Researcher: The target is an ArsR family transcriptional regulator from Caldiarchaeum subterraneum, possibly one domain of it: MKALATHSKVLELLRKMGGKAMLQSLYDEIRRSDPKPTLQDLLQTLMKLEIHGKVRVSSLDEERKVVELVENVS

The starting binder is an antibody Fv: VH: QVQLVQSGAEVRKPGASVKVSCKASGDTFSKYIISWVRQAPGQGLEWMGSISAVYGLAAYAQKFQGRVTITADESTSTAYMELSSLRSEDTAIYYCARFNLREQYTDSWGKGTLVTVSS VL: DIQMTQSPSTLSASIGDRVTITCRASEGIYDDLAWYQQKPGKAPKLLIYKASTLQSGAPSRFSGSGSGTDFTLTISSLQPDDFATYYCQQDDGLQPTFGGGTKLEIK

Modelled complex:
Amino acid sequence: MKALATHSKVLELLRKMGGKAMLQSLYDEIRRSDPKPTLQDLLQTLMKLEIHGKVRVSSLDEERKVVELVENVS
Amino acid sequence: QVQLVQSGAEVRKPGASVKVSCKASGDTFSKYIISWVRQAPGQGLEWMGSISAVYGLAAYAQKFQGRVTITADESTSTAYMELSSLRSEDTAIYYCARFNLREQYTDSWGKGTLVTVSS
Amino acid sequence: DIQMTQSPSTLSASIGDRVTITCRASEGIYDDLAWYQQKPGKAPKLLIYKASTLQSGAPSRFSGSGSGTDFTLTISSLQPDDFATYYCQQDDGLQPTFGGGTKLEIK
């Protein structure tokens, strides 16, 4: 396993954080258990999750992003 | 319907670089993934790399790592692929293609840019 | 990179035949697989996505199946317009990779 940031691990952590988190907070939480994944690794995983309709990534401003868990879109 | 308009055919000598552009008509593509795929004469499709402006990410196939640079200009809705240290094997049609992250199954291809590398 | 192994590389068939093309992923990709048709001098055209969903406007004689690592494209009754090259592609966003292609030729 090359990266901690597998699809299921990221989703599980996001659920534990209440289903919505700042990108930096999510990254910091991942690093507490495994310091190896980079922010770019996390962003790649999140993009794959968004393509599959599991998360939504949006910007608060030019520098900050929010990650939301998506369960049912109505 | 979005069209991807690519720059015109290019001829280069071995060792030079080439930069191909891909402009999205009618929309910005900041919320899309733009992928570059090439096809040498009589050969299959070969993914080279992709860019997402939303995520600030670019990824490159291992074969092209170090020779290819993919960029995007959101203000002009244009993506660029630059391939350096050209060889005759790089003679191919270069396509850009678009994938919408949130609509998932929208797929658009440019018509291709022929790059010919000959001495 | 996920590697896509497509077979056969060339297939000869007659109009009316049932044709089957296979694609195998080097690791599990769920149902994140697309099939493209390409005719000479043209860009590829999406036929099937999510392994089995037919793209709008694609003929109903095309169908896809599979999940995980093994996938199949089927043409139920071959028509003249179907002689082309077919590619599978894993549909995983930033790193789309293609199979080697299957050239479908008139027998």

Where do they meet?

Modeller: Every structure and outcome here is a computer prediction, with no laboratory measurement behind it. Numbering runs sequentially along each chain. The site covers a helical stretch of the target, Q40 to H52, and strand residues R56 to S59 and K65.

Heavy-chain Y55 lies against target L43, L46, M47 and V57 and hydrogen-bonds to E50, with heavy-chain V54 and L57 nearby. Heavy-chain L101 and Q104 meet target I51, while heavy-chain R102 pairs with target E50 near the like-charged R56. Light-chain D32, D92 and L94 reach target H52, K48 and M47, respectively.

Researcher: What do heavy-chain S52->N and Y55->R do together in CDR-H2?

Modeller: The model rates this variant less likely to bind. Serine only grazes target M47, whereas tyrosine covers a hydrophobic patch that may suit a charged arginine poorly. The variant has no reliable pose, so its new contacts are unknown.

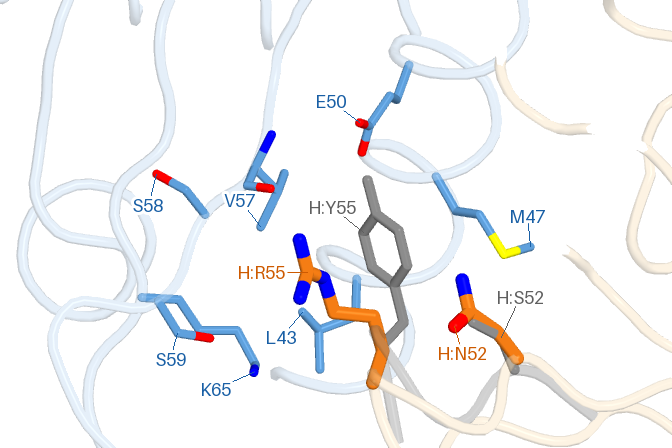
Heavy-chain S52->N and Y55->R are overlaid on the parent pose near target L43, M47, E50 and V57, with old side chains gray, new ones orange and target residues blue. The close-ups each come from a single predicted structure, whose polar contacts are dashed; a bond that most other predictions lack is treated as absent in the text.

Researcher: And heavy-chain S52->M with L101->Y in CDR-H3?

Modeller: Binding is less likely, by the model. Both edits enlarge side chains, one beside target M47 and one against I51. Crowding is possible, but the placement is too uncertain to show it or to blame either edit.

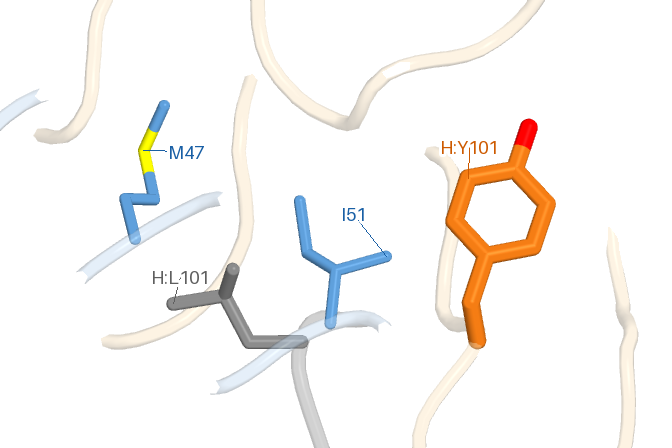
Heavy-chain L101->Y is overlaid on the parent pose beside target M47 and I51.

Researcher: What about heavy-chain S52->D with light-chain L94->I in CDR-L3?

Modeller: That pair is predicted to be less likely to bind. Both original residues touch target M47, the leucine more fully. A charge or a differently branched side chain may fit poorly beside methionine, though no dependable pose supports this.

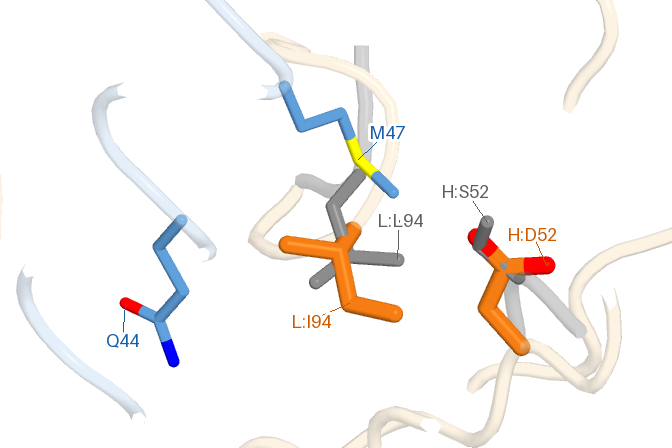
Heavy-chain S52->D and light-chain L94->I appear with target Q44 and M47.

Researcher: How does heavy-chain L101->N fare alone?

Modeller: It lowers the predicted chance of binding. Leucine rests against target I51, and asparagine is similar in size but polar. Its position is unresolved, so the loss of a useful hydrophobic contact is an inference.

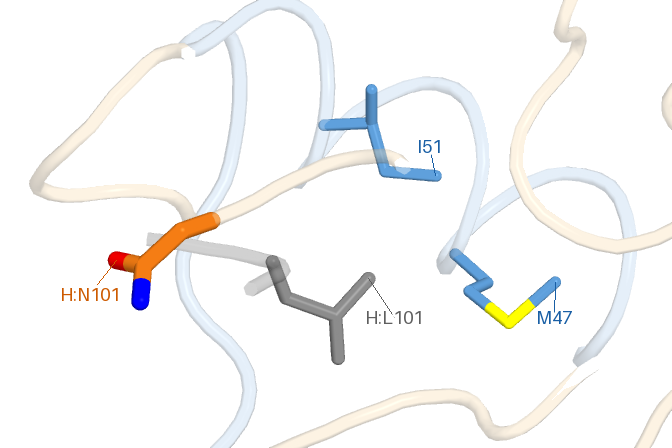
Heavy-chain L101->N is superimposed on the parent pose near target M47 and I51.

Researcher: And heavy-chain L57->E, in CDR-H2?

Modeller: The model makes it less likely to bind. Leucine lies along target Q40, L43 and Q44. Glutamate cannot be placed reliably, but would probably pay to shed water against this uncharged part of the helix.

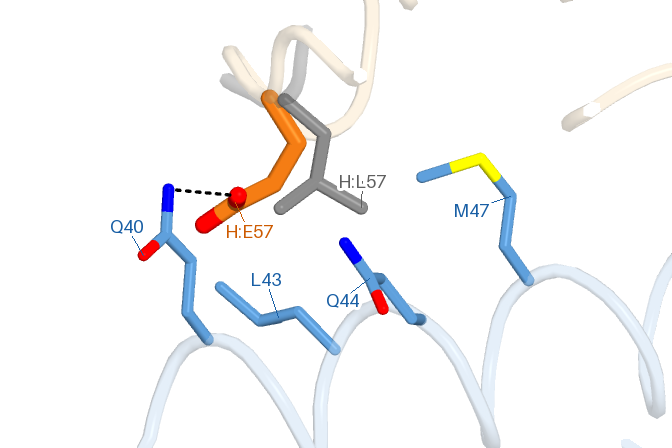
Heavy-chain L57->E is shown with target Q40, L43, Q44 and M47.

Researcher: What does heavy-chain Y55->R do by itself?

Modeller: Binding again comes out less likely in the model, so this edit needs no partner to do harm. Arginine could in principle pair with target E50, but no convincing pose emerges. Losing the ring against target L43, L46, M47 and V57 plausibly matters more.

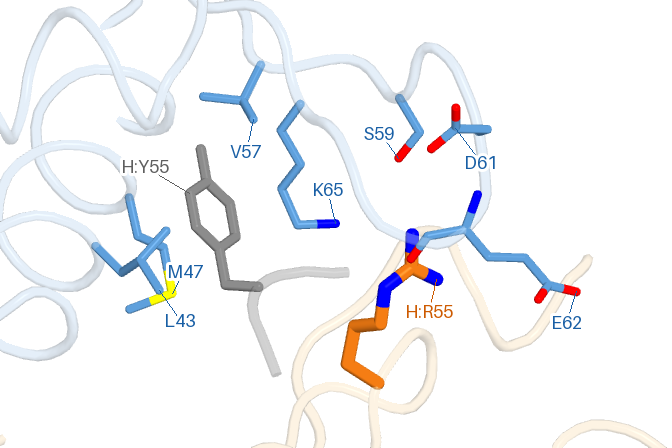
Heavy-chain Y55->R is overlaid on the parent pose near target L43, M47, V57 and K65.

Researcher: What happens with heavy-chain L57->G?

Modeller: The predicted likelihood of binding falls. Glycine has no side chain to cover target Q40, L43 and Q44, and may loosen the loop. The pose is uncertain, but together with glutamate this suggests a need for nonpolar bulk.

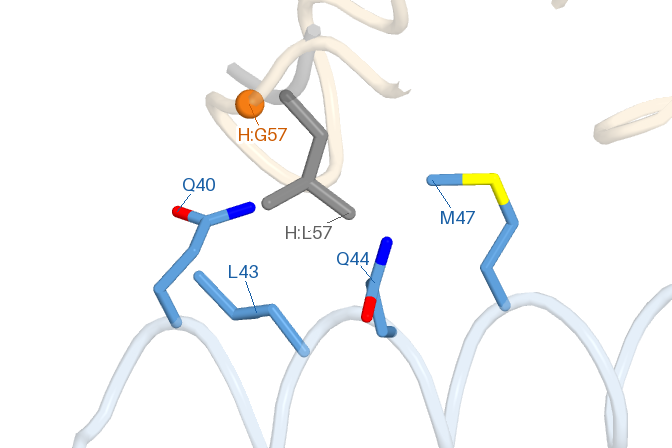
Heavy-chain L57->G appears beside target Q40, L43, Q44 and M47.

Researcher: And heavy-chain I33->L in CDR-H1, with light-chain L94->S?

Modeller: This variant is less likely to bind, by the model. The isoleucine brushes target M47 and I51, while the light-chain leucine sits against M47. Serine may leave that methionine uncovered, but the new contacts are unresolved and neither edit is isolated.

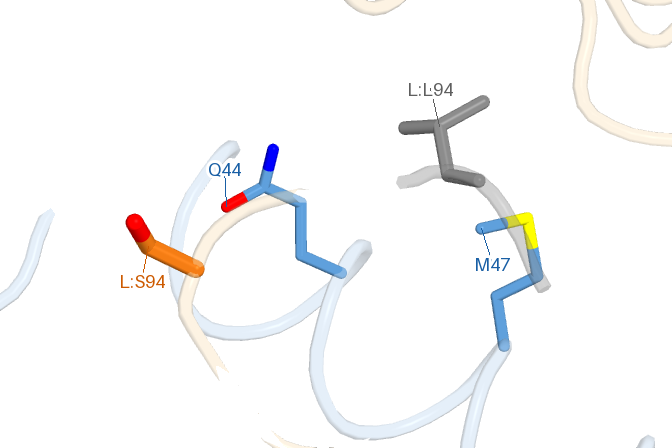
Light-chain L94->S is overlaid on the parent pose beside target Q44 and M47.

Researcher: What about heavy-chain Y55->W?

Modeller: The model judges it less likely to bind and finds no trustworthy pose. Tryptophan is aromatic, but larger and without the hydroxyl that tyrosine offers target E50. Being aromatic apparently is not enough here.

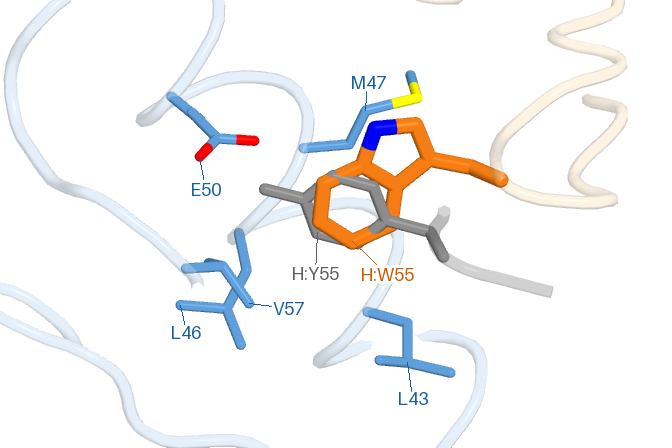
Heavy-chain Y55->W is shown among target L43, L46, M47, E50 and V57.

Researcher: And heavy-chain Y55->I with L101->V?

Modeller: Together they make binding less likely in the prediction. Both remain hydrophobic, but may fall short of the target's M47 patch and I51, and isoleucine's side chain cannot hydrogen-bond to target E50. The pose is too doubtful to separate these possibilities.

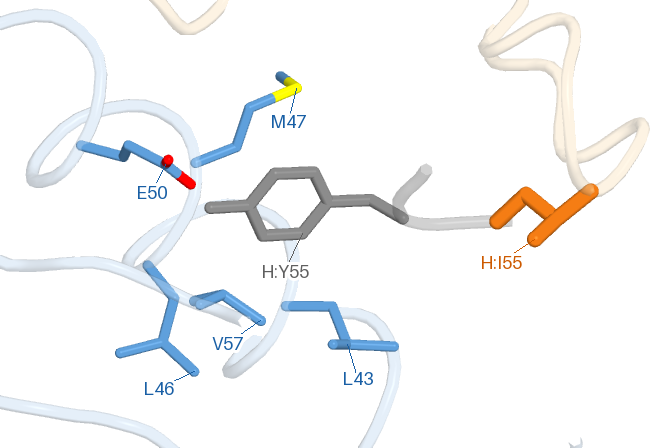
Heavy-chain Y55->I is superimposed on the parent pose among target L43, L46, M47, E50 and V57.

Researcher: What does heavy-chain V54->F do in CDR-H2?

Modeller: It is far more likely to bind, by the model, and becomes the parent sequence. Valine offers only a backbone hydrogen bond to target K65, whereas phenylalanine lies across V57, S58 and K65. Its broad ring plausibly extends the interface over the strands. Heavy-chain K31 also gains a salt bridge to target E50, which may contribute.

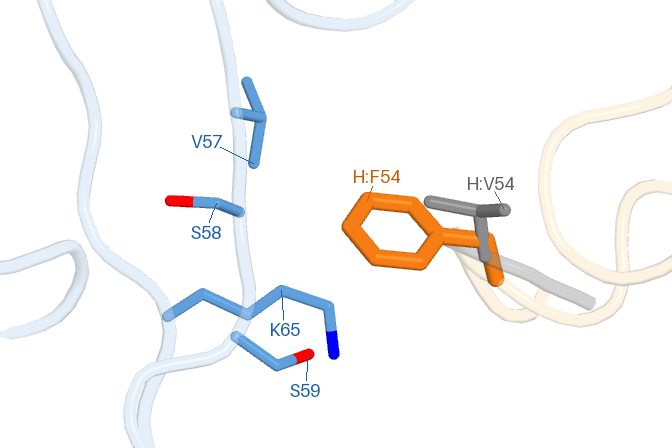
Heavy-chain V54->F appears with target V57, S58, S59 and K65.

Researcher: On that parent sequence, how does light-chain D32->N in CDR-L1 fare?

Modeller: The modelled chance of binding drops. Aspartate only skims target H52 in this parent, and asparagine holds no steady contact. So small a contact change does not clearly explain the result.

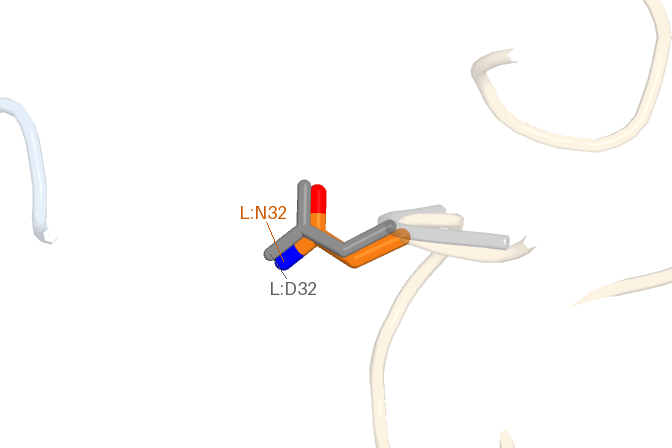
Light-chain D32->N is shown with the parent overlaid on the variant's pose and no target residue close enough to draw.

Researcher: What about heavy-chain Y55->V with L101->V?

Modeller: The model finds this far less likely to bind, with no credible pose. Two short valines probably give up much of the contact with the target's M47 patch and I51, along with the hydrogen bond to E50. Heavy-chain F54 does not make up for the pair.

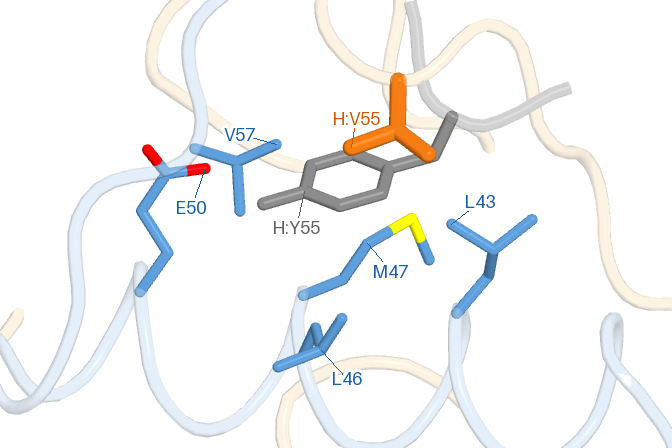
Heavy-chain Y55->V is drawn among target L43, L46, M47, E50 and V57.

Researcher: And heavy-chain F99->R with E103->H, both in CDR-H3?

Modeller: Binding becomes more likely, by the model, and both edits enter the parent sequence. Arginine grazes target I51 where phenylalanine has no steady contact, while histidine loses glutamate's faint touch on I51. Those contacts explain little. Light-chain D92 regains the starting design's salt bridge to target K48, so the benefit may be indirect, and neither edit can be credited alone.

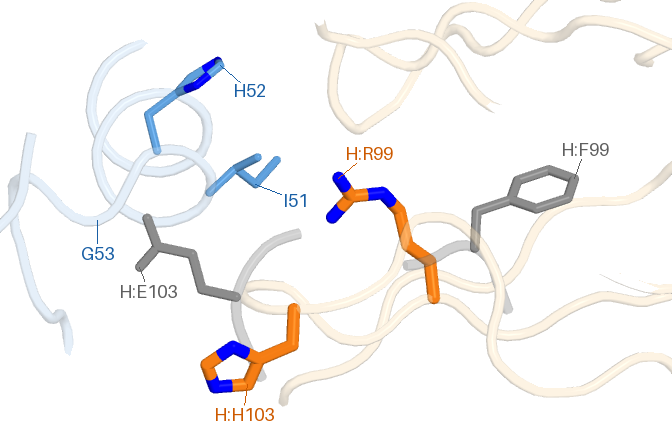
Heavy-chain F99->R and E103->H appear near target I51, H52 and G53.

Researcher: What does light-chain D32->I do?

Modeller: It is about as likely to bind in the model, and the parent sequence stays. Aspartate now hydrogen-bonds to target H52, and isoleucine leans against that residue instead. Given the asparagine result, keeping some contact may matter more than charge, although the two parents differ.

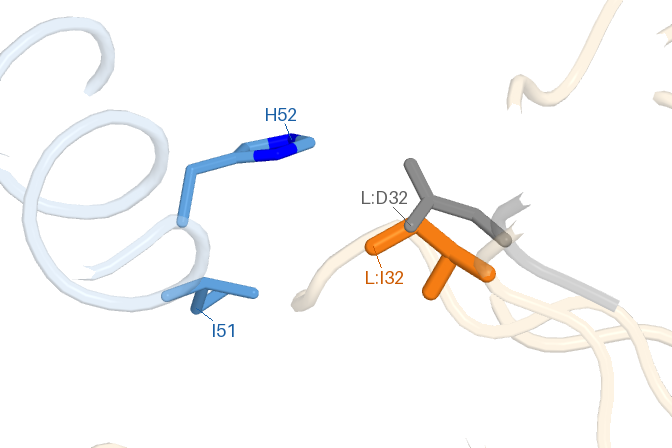
Light-chain D32->I is shown beside target I51 and H52.

Researcher: Which design comes out best overall?

Modeller: The one carrying heavy-chain V54->F, F99->R and E103->H. The model rates it far more likely to bind than the start, with moderate confidence in its interface. Its sequence is: VH: QVQLVQSGAEVRKPGASVKVSCKASGDTFSKYIISWVRQAPGQGLEWMGSISAFYGLAAYAQKFQGRVTITADESTSTAYMELSSLRSEDTAIYYCARRNLRHQYTDSWGKGTLVTVSS VL: DIQMTQSPSTLSASIGDRVTITCRASEGIYDDLAWYQQKPGKAPKLLIYKASTLQSGAPSRFSGSGSGTDFTLTISSLQPDDFATYYCQQDDGLQPTFGGGTKLEIK

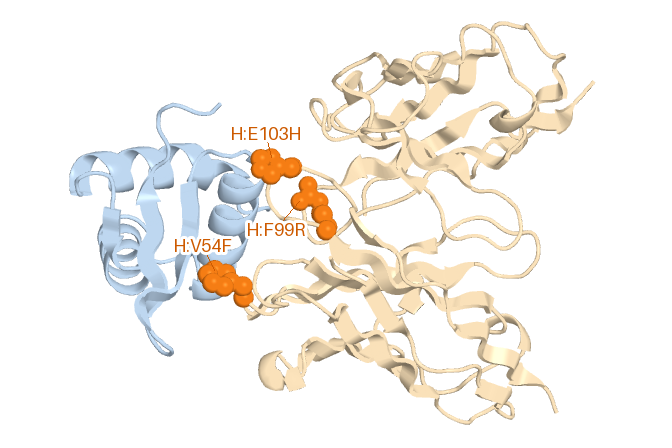
The whole complex shows the target in pale blue and the binder in pale orange, with heavy-chain F54, R99 and H103 as orange spheres.

Researcher: What does this target want from a binder?

Modeller: The predictions favor well-fitted hydrophobic cover: heavy-chain F54 across the target's strands, heavy-chain Y55 on the L43, L46, M47 and V57 patch with a hydrogen bond to E50, and heavy-chain leucines at 57 and 101 against target L43 and I51. Light-chain L94 adds cover on target M47, though its evidence comes only from paired edits.

Around that core, they favor salt bridges from heavy-chain K31 to target E50 and light-chain D92 to target K48, with heavy-chain R99 and H103 kept together. Light-chain position 32 accepts aspartate or isoleucine beside target H52. They argue against replacing heavy-chain Y55, even with tryptophan, and against stripping away the core leucines' side chains or making them polar.